Designing a minibinder against Ufm1-specific protease 1

The target is Ufm1-specific protease 1.

Target sequence: MGDLVEDVHLDIPLPANESKSVLIRGSYFYYHYLCDGINDAGWGCGYRTLQTICSWIKRQLDIKKNYSAPKVPSINEIQKALVVMGDKDLQFIGSKQWIGSLEVAFCVEYFYKIQCRIIHCRNIQELHKHVNDITQHFMDFGSPIMMGGDKDCSSKGILGISETENGTFLLILDPHFQEHLKNREKLQSDGWIKWKNIDELDPSSFYNLCCPLIKSN

Starting binder: MPRFRPMRRFRALLLSFLGARSPAADSVYLFSPPTPRGRERFFLVEDRDGRRDLYDARGRLVRRLR

Every structure and outcome described here is computed, and none is measured.

Q: What happens with R11V, in the binder's first helix?

A: Predicted affinity falls sharply. The binder's Arg11 forms salt bridges with the target's Asp87 and Glu103, despite the like charge of target Lys88 nearby. Short, uncharged valine cannot make those bridges, which probably explains why no reliable binding arrangement emerges. The starting design remains the current lead.

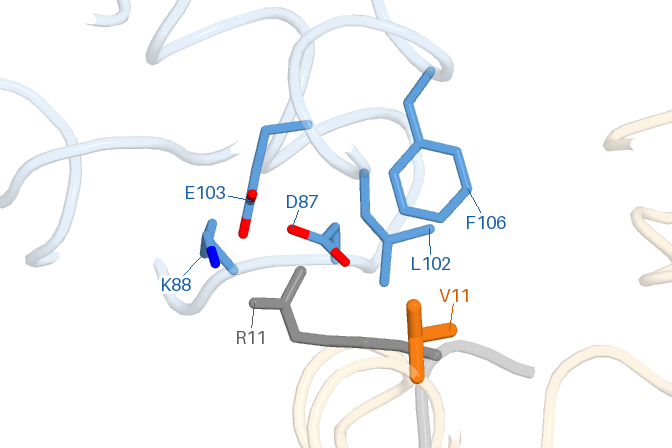
R11V is shown with the old side chain in gray, the new one in orange, and target Asp87, Lys88, Leu102, Glu103 and Phe106 in blue. Here and below, any dashes link polar atoms that lie close in one sampled model; the text goes by what most predictions agree on, which may be fewer bonds.

Q: How does G19N fare, further along that helix?

A: It is predicted to be tolerated, without a gain, and is not kept. Glycine's backbone hydrogen-bonds to target His120, whereas asparagine only grazes it. Elsewhere, binder Arg5 gains a salt bridge with target Asp89 while some hydrophobic packing disappears, so the changes may offset each other.

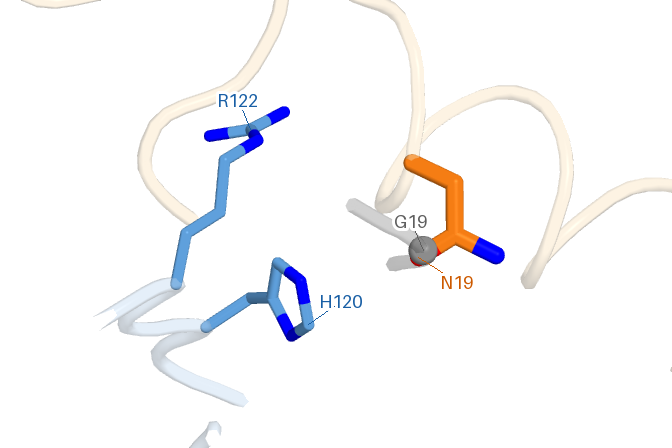
G19N is shown beside target His120 and Arg122.

Q: What about G19Y at the same position?

A: This design is predicted to bind more tightly and becomes the current lead. Tyrosine rests against target His120 and hydrogen-bonds to target Asn208. A large ring with a polar tip seems to suit this surface, outweighing the backbone hydrogen bonds lost to the target's His120 and Arg122.

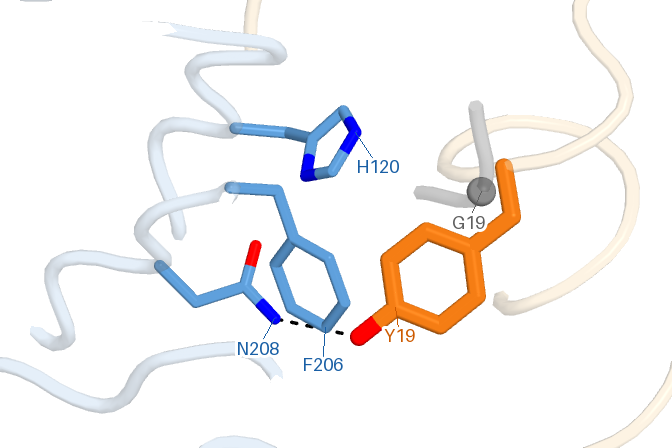
G19Y is shown with target His120, Phe206 and Asn208.

Q: What comes of combining R8N in the helix with Y29D and L30Y in the binder's first strand?

A: The step ranks far worse, yields no dependable complex and is dropped. In the current lead, Arg8 pairs with target Asp89, Tyr29 contacts target Arg117 and Leu213, and Leu30 lies against target Phe106 while bonding to the backbone of target Cys116. Losing a charge, losing a ring or crowding the strand could each be responsible.

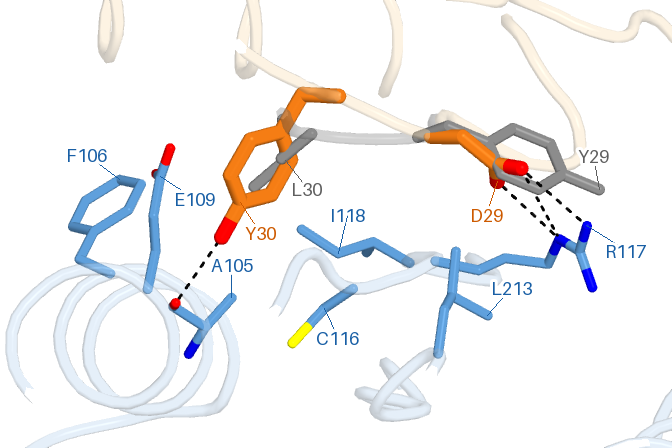
L30Y and Y29D are shown with target residues including Phe106, Cys116, Arg117 and Leu213.

Q: And R11K in the helix, with L30F and F31M in the first strand?

A: The modelled interaction gets weaker, so the current lead stands. Lysine keeps arginine's salt bridges, the new phenylalanine adds packing against target Ala105 and Glu109, and methionine still meets target Gln115. These contacts do not explain the decline, and no single mutation can be blamed.

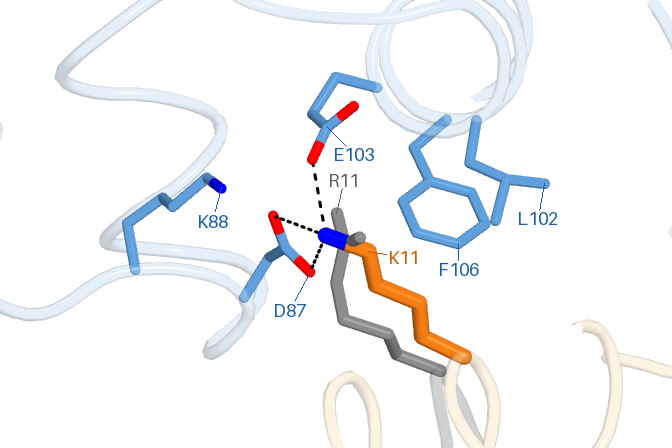
R11K is shown among target Asp87, Lys88, Leu102, Glu103 and Phe106.

Q: What does Y19E do in the helix?

A: It is predicted to be severely damaging, and tyrosine stays. Glutamate only skims the target's His120 and Arg122, giving up the ring's packing and the hydrogen bond to target Asn208. Binder Asp26 also loses its backbone pairing with target His120. Taken with glycine and asparagine, this suggests that the site rewards tyrosine's bulk and reach more than polarity alone.

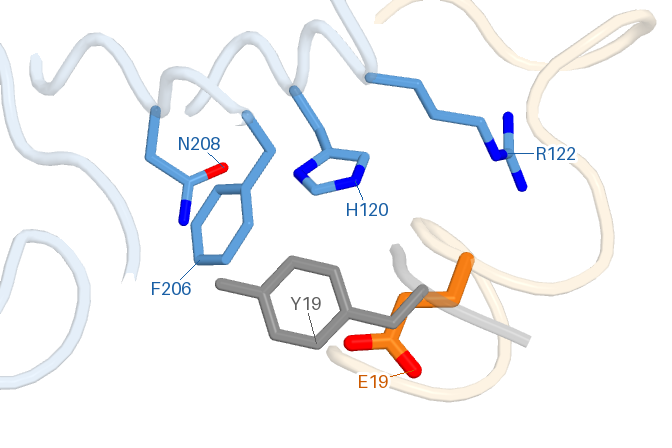
Y19E is shown with target His120, Arg122, Phe206 and Asn208.

Q: How does the helix respond to F10Y?

A: Predicted affinity rises, and the mutation joins the current lead. Either ring lies against target Phe106, and the added hydroxyl has no evident partner. Binder Arg8 gains a hydrogen bond to the backbone of target Asp87, and binder Arg48 no longer sits near the like charge of target Lys129. The benefit may therefore be indirect.

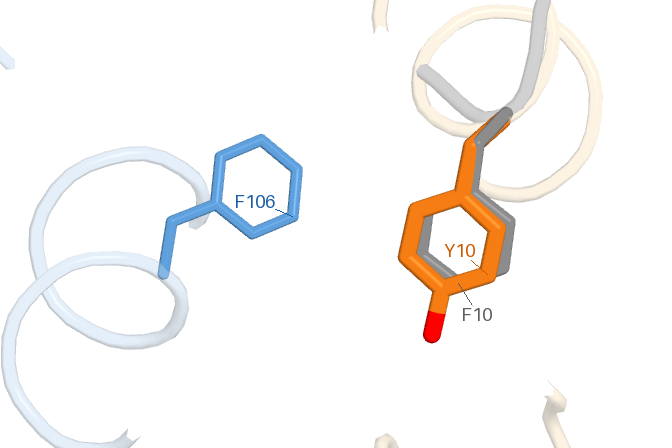
F10Y is shown beside target Phe106.

Q: What follows from F4A, in the loop before the helix?

A: The design ranks about the same and is not adopted. Neither side chain holds a lasting contact with the target here, which may be why the ring is dispensable.

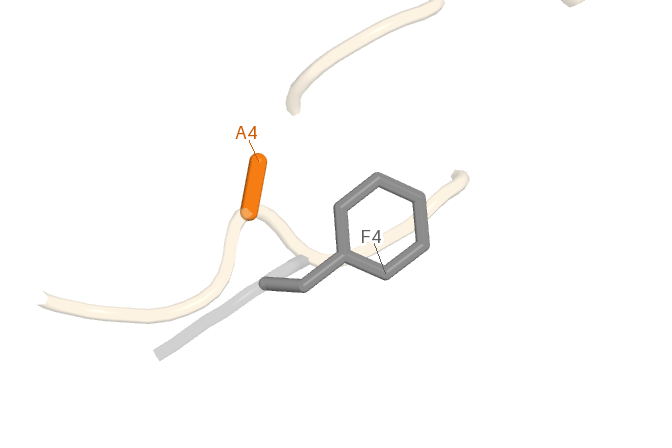
F4A is shown, with no target residue close enough to draw.

Q: What about Y29F in the first strand, R41K in a loop and E46S in the second strand?

A: Predicted affinity falls steeply, no convincing complex forms, and the step is discarded. In the current lead, Tyr29 hydrogen-bonds to target Arg117, Glu46 forms a salt bridge with that same arginine, and Arg41 pairs with target Glu109. Stripping both polar partners from target Arg117 is a plausible cause, though the lysine may contribute.

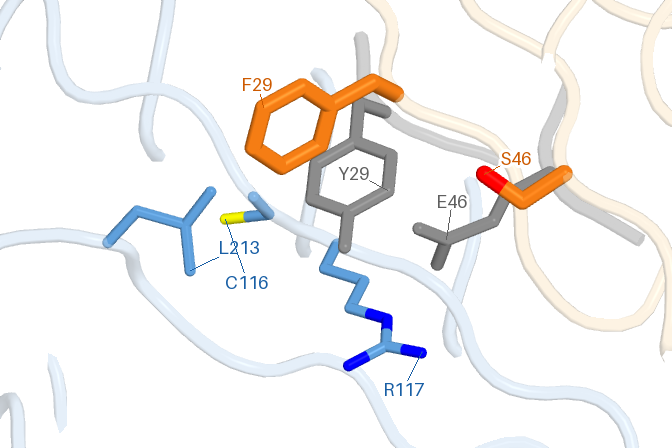
Y29F and E46S are shown with target Cys116, Arg117 and Leu213.

Q: How does R11N compare, back in the helix?

A: It ranks far worse, with no trustworthy placement on the target, so arginine stays. Asparagine is polar but short and neutral. Like valine, it cannot form salt bridges with target Asp87 and Glu103, which suggests that they call for a long, positive side chain.

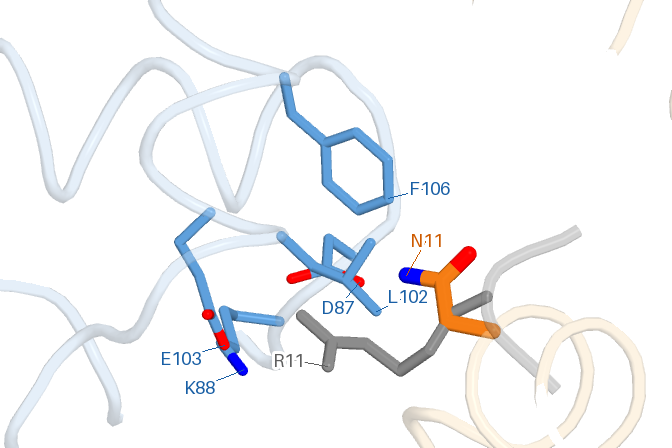
R11N is laid onto the earlier design's pose beside target Asp87, Lys88, Leu102, Glu103 and Phe106.

Q: What does the charge reversal R63E do in the fourth strand?

A: Predicted affinity is essentially unchanged, and the mutation is left out. Neither residue engages the target consistently, so charge seems to matter little here.

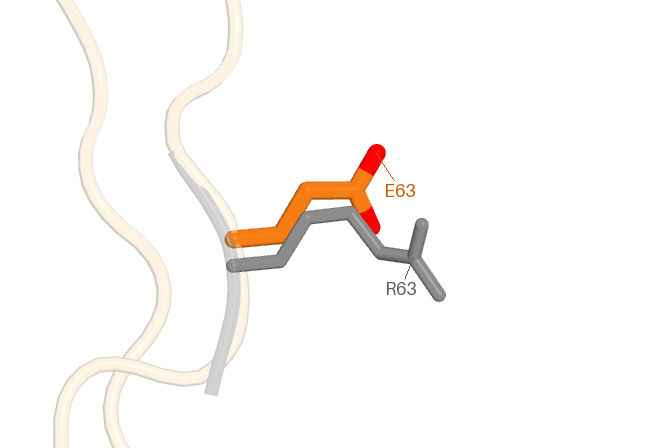
R63E is shown, with no target residue within drawing range.

Q: What happens with L15E in the helix, A20G in the following loop and Y29W in the first strand?

A: The combination is predicted to be advantageous, and all three mutations enter the current lead. Glutamate keeps leucine's packing against target Leu102, presumably through its carbon stem, and glycine lightly brushes target Arg122. Tryptophan still lies against target Arg117, a suitable partner for a broad aromatic face, but loses tyrosine's hydrogen bond and its contact with target Leu213.

Meanwhile, binder Leu18 regains a backbone hydrogen bond to target His120, and binder Arg48 pairs with target Glu126, although it also nears the positive target Arg122. The gain cannot be assigned to any one mutation.

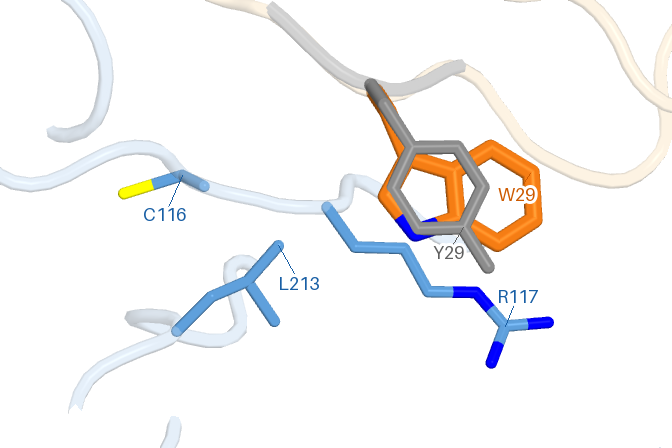
Y29W is shown with target Cys116, Arg117 and Leu213.

Q: How does P33A fare, in the loop after the first strand?

A: The modelled interaction holds steady, and the current lead stands. Neither proline nor alanine has a regular target partner, and proline's rigidity appears unnecessary.

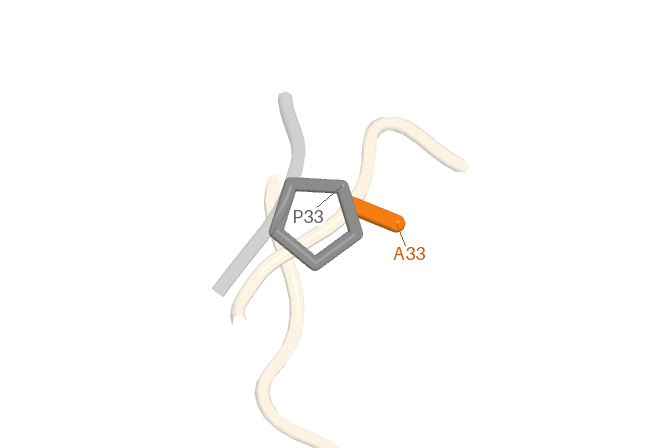
P33A is shown, with no target residue near enough to include.

Q: What comes of R11E and L18V in the helix, with E46A in the second strand?

A: The design is predicted to bind far more weakly, lacks a credible bound structure and is rejected. Glutamate would put a negative charge where arginine bridges the acidic target Asp87 and Glu103. Valine shortens a side chain that reaches target Ile118 and His120, and alanine removes the salt bridge to target Arg117. Repulsion fits the earlier results at binder position 11, but all three may contribute.

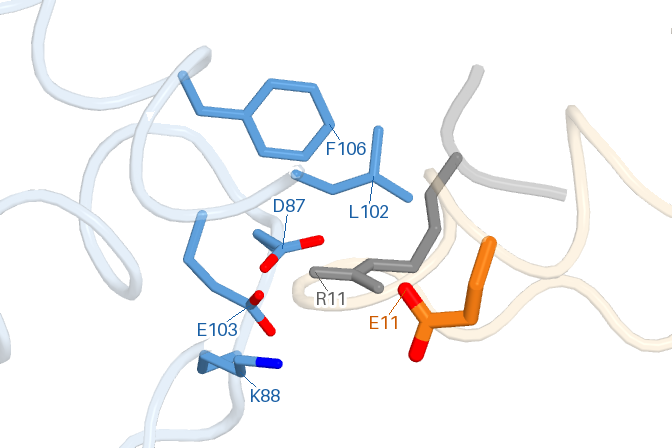
R11E is laid onto the earlier design's pose among target Asp87, Lys88, Leu102, Glu103 and Phe106.

Q: And R3P, in the binder's opening loop?

A: It is predicted to be tolerated, but brings no advantage and is not kept. This position has no persistent target contact before or after.

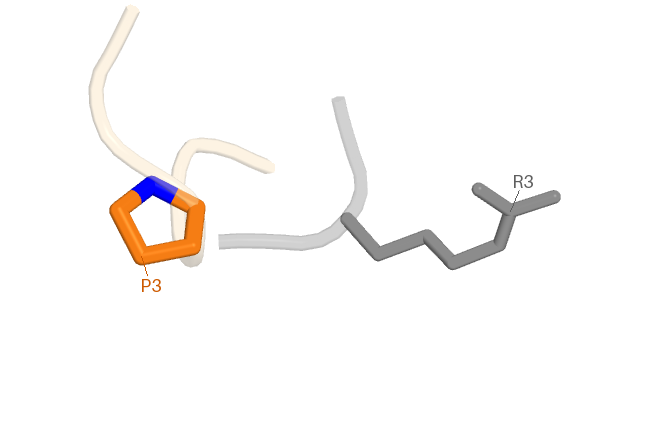
R3P is shown with the old binder laid onto the new pose and no target residue in range.

Q: What does L44I do in the second strand?

A: The ranking hardly moves, so leucine stays. The mutation shifts a branch on a hydrophobic side chain that has no stable hold on the target in either form.

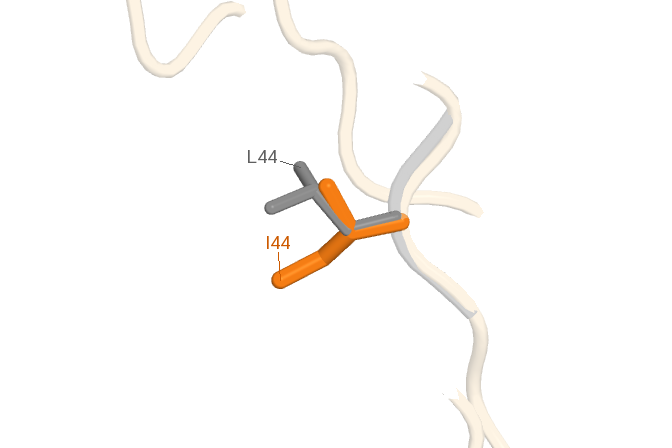
L44I is shown, with no target residue close enough to appear.

Q: How do the loop mutations R3P and D49E combine with L14I in the helix?

A: Predicted affinity stays about level, and the step is not carried forward. Neither loop position settles against the target. Binder Leu14 nestles against target Leu102 and Phe106, while isoleucine only grazes the former, so some looseness here appears acceptable.

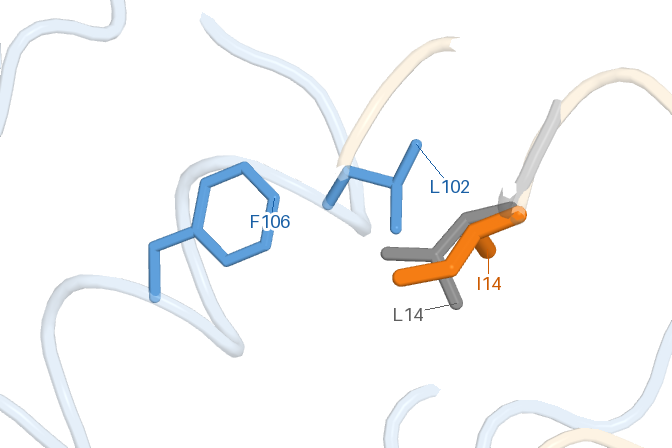
L14I is shown beside target Leu102 and Phe106.

Q: What about E15S in the helix, A25I in a loop and F31I in the first strand?

A: The modelled interaction gets weaker, and the current lead is retained. Serine scarcely reaches target Leu102, where glutamate packs, while binder Ile31 preserves the contact with target Gln115. Binder Ile25 presses on target His120, which alanine only brushes, and binder Tyr19 loses its contacts with the target's His120 and Asn208. Ile25 may be displacing the tyrosine, though it is not tested alone.

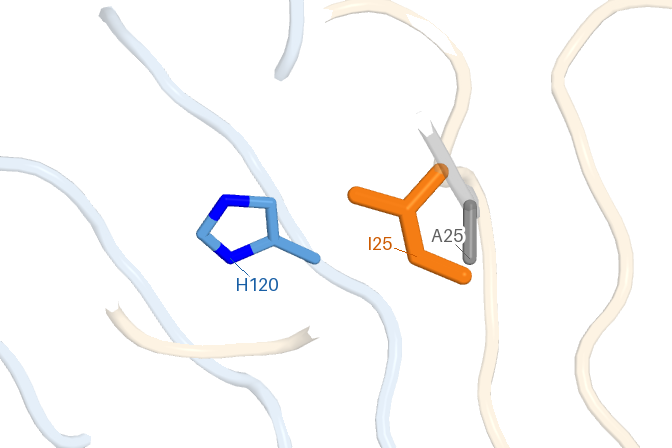
A25I is shown beside target His120.

The best design overall carries F10Y, L15E, G19Y, A20G and Y29W. It ranks far better than the start, and its interface is predicted with confidence.

Final binder: MPRFRPMRRYRALLESFLYGRSPAADSVWLFSPPTPRGRERFFLVEDRDGRRDLYDARGRLVRRLR

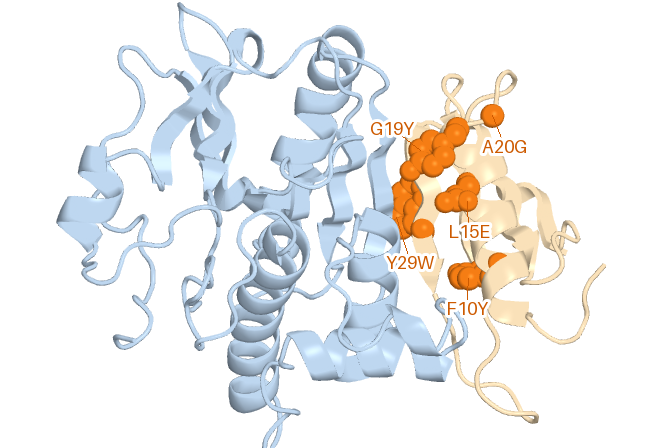
The whole final complex is shown with the target in pale blue, the binder in pale orange and the side chains that differ from the start as orange spheres.

On the binder's helix, the predictions favor arginine at position 11, reaching target Asp87 and Glu103. They favor tyrosine at 19, against the target's His120, Phe206 and Asn208, and tyrosine at 10, which joins binder Met7 and Leu14 around target Phe106.

Along the first strand, binder Asp26, Val28 and Leu30 pair backbone to backbone with the target's His120, Ile118 and Cys116. The preferred designs also meet target Arg117 with tyrosine or tryptophan at binder position 29 and glutamate at 46, although that evidence comes from combined mutations.

Single mutations away from these contacts offer little predicted benefit. The predictions favor avoiding short neutral or acidic residues at binder position 11, glutamate at 19 and, more tentatively, bulk that crowds binder Tyr19 or changes that deprive target Arg117 of its partners.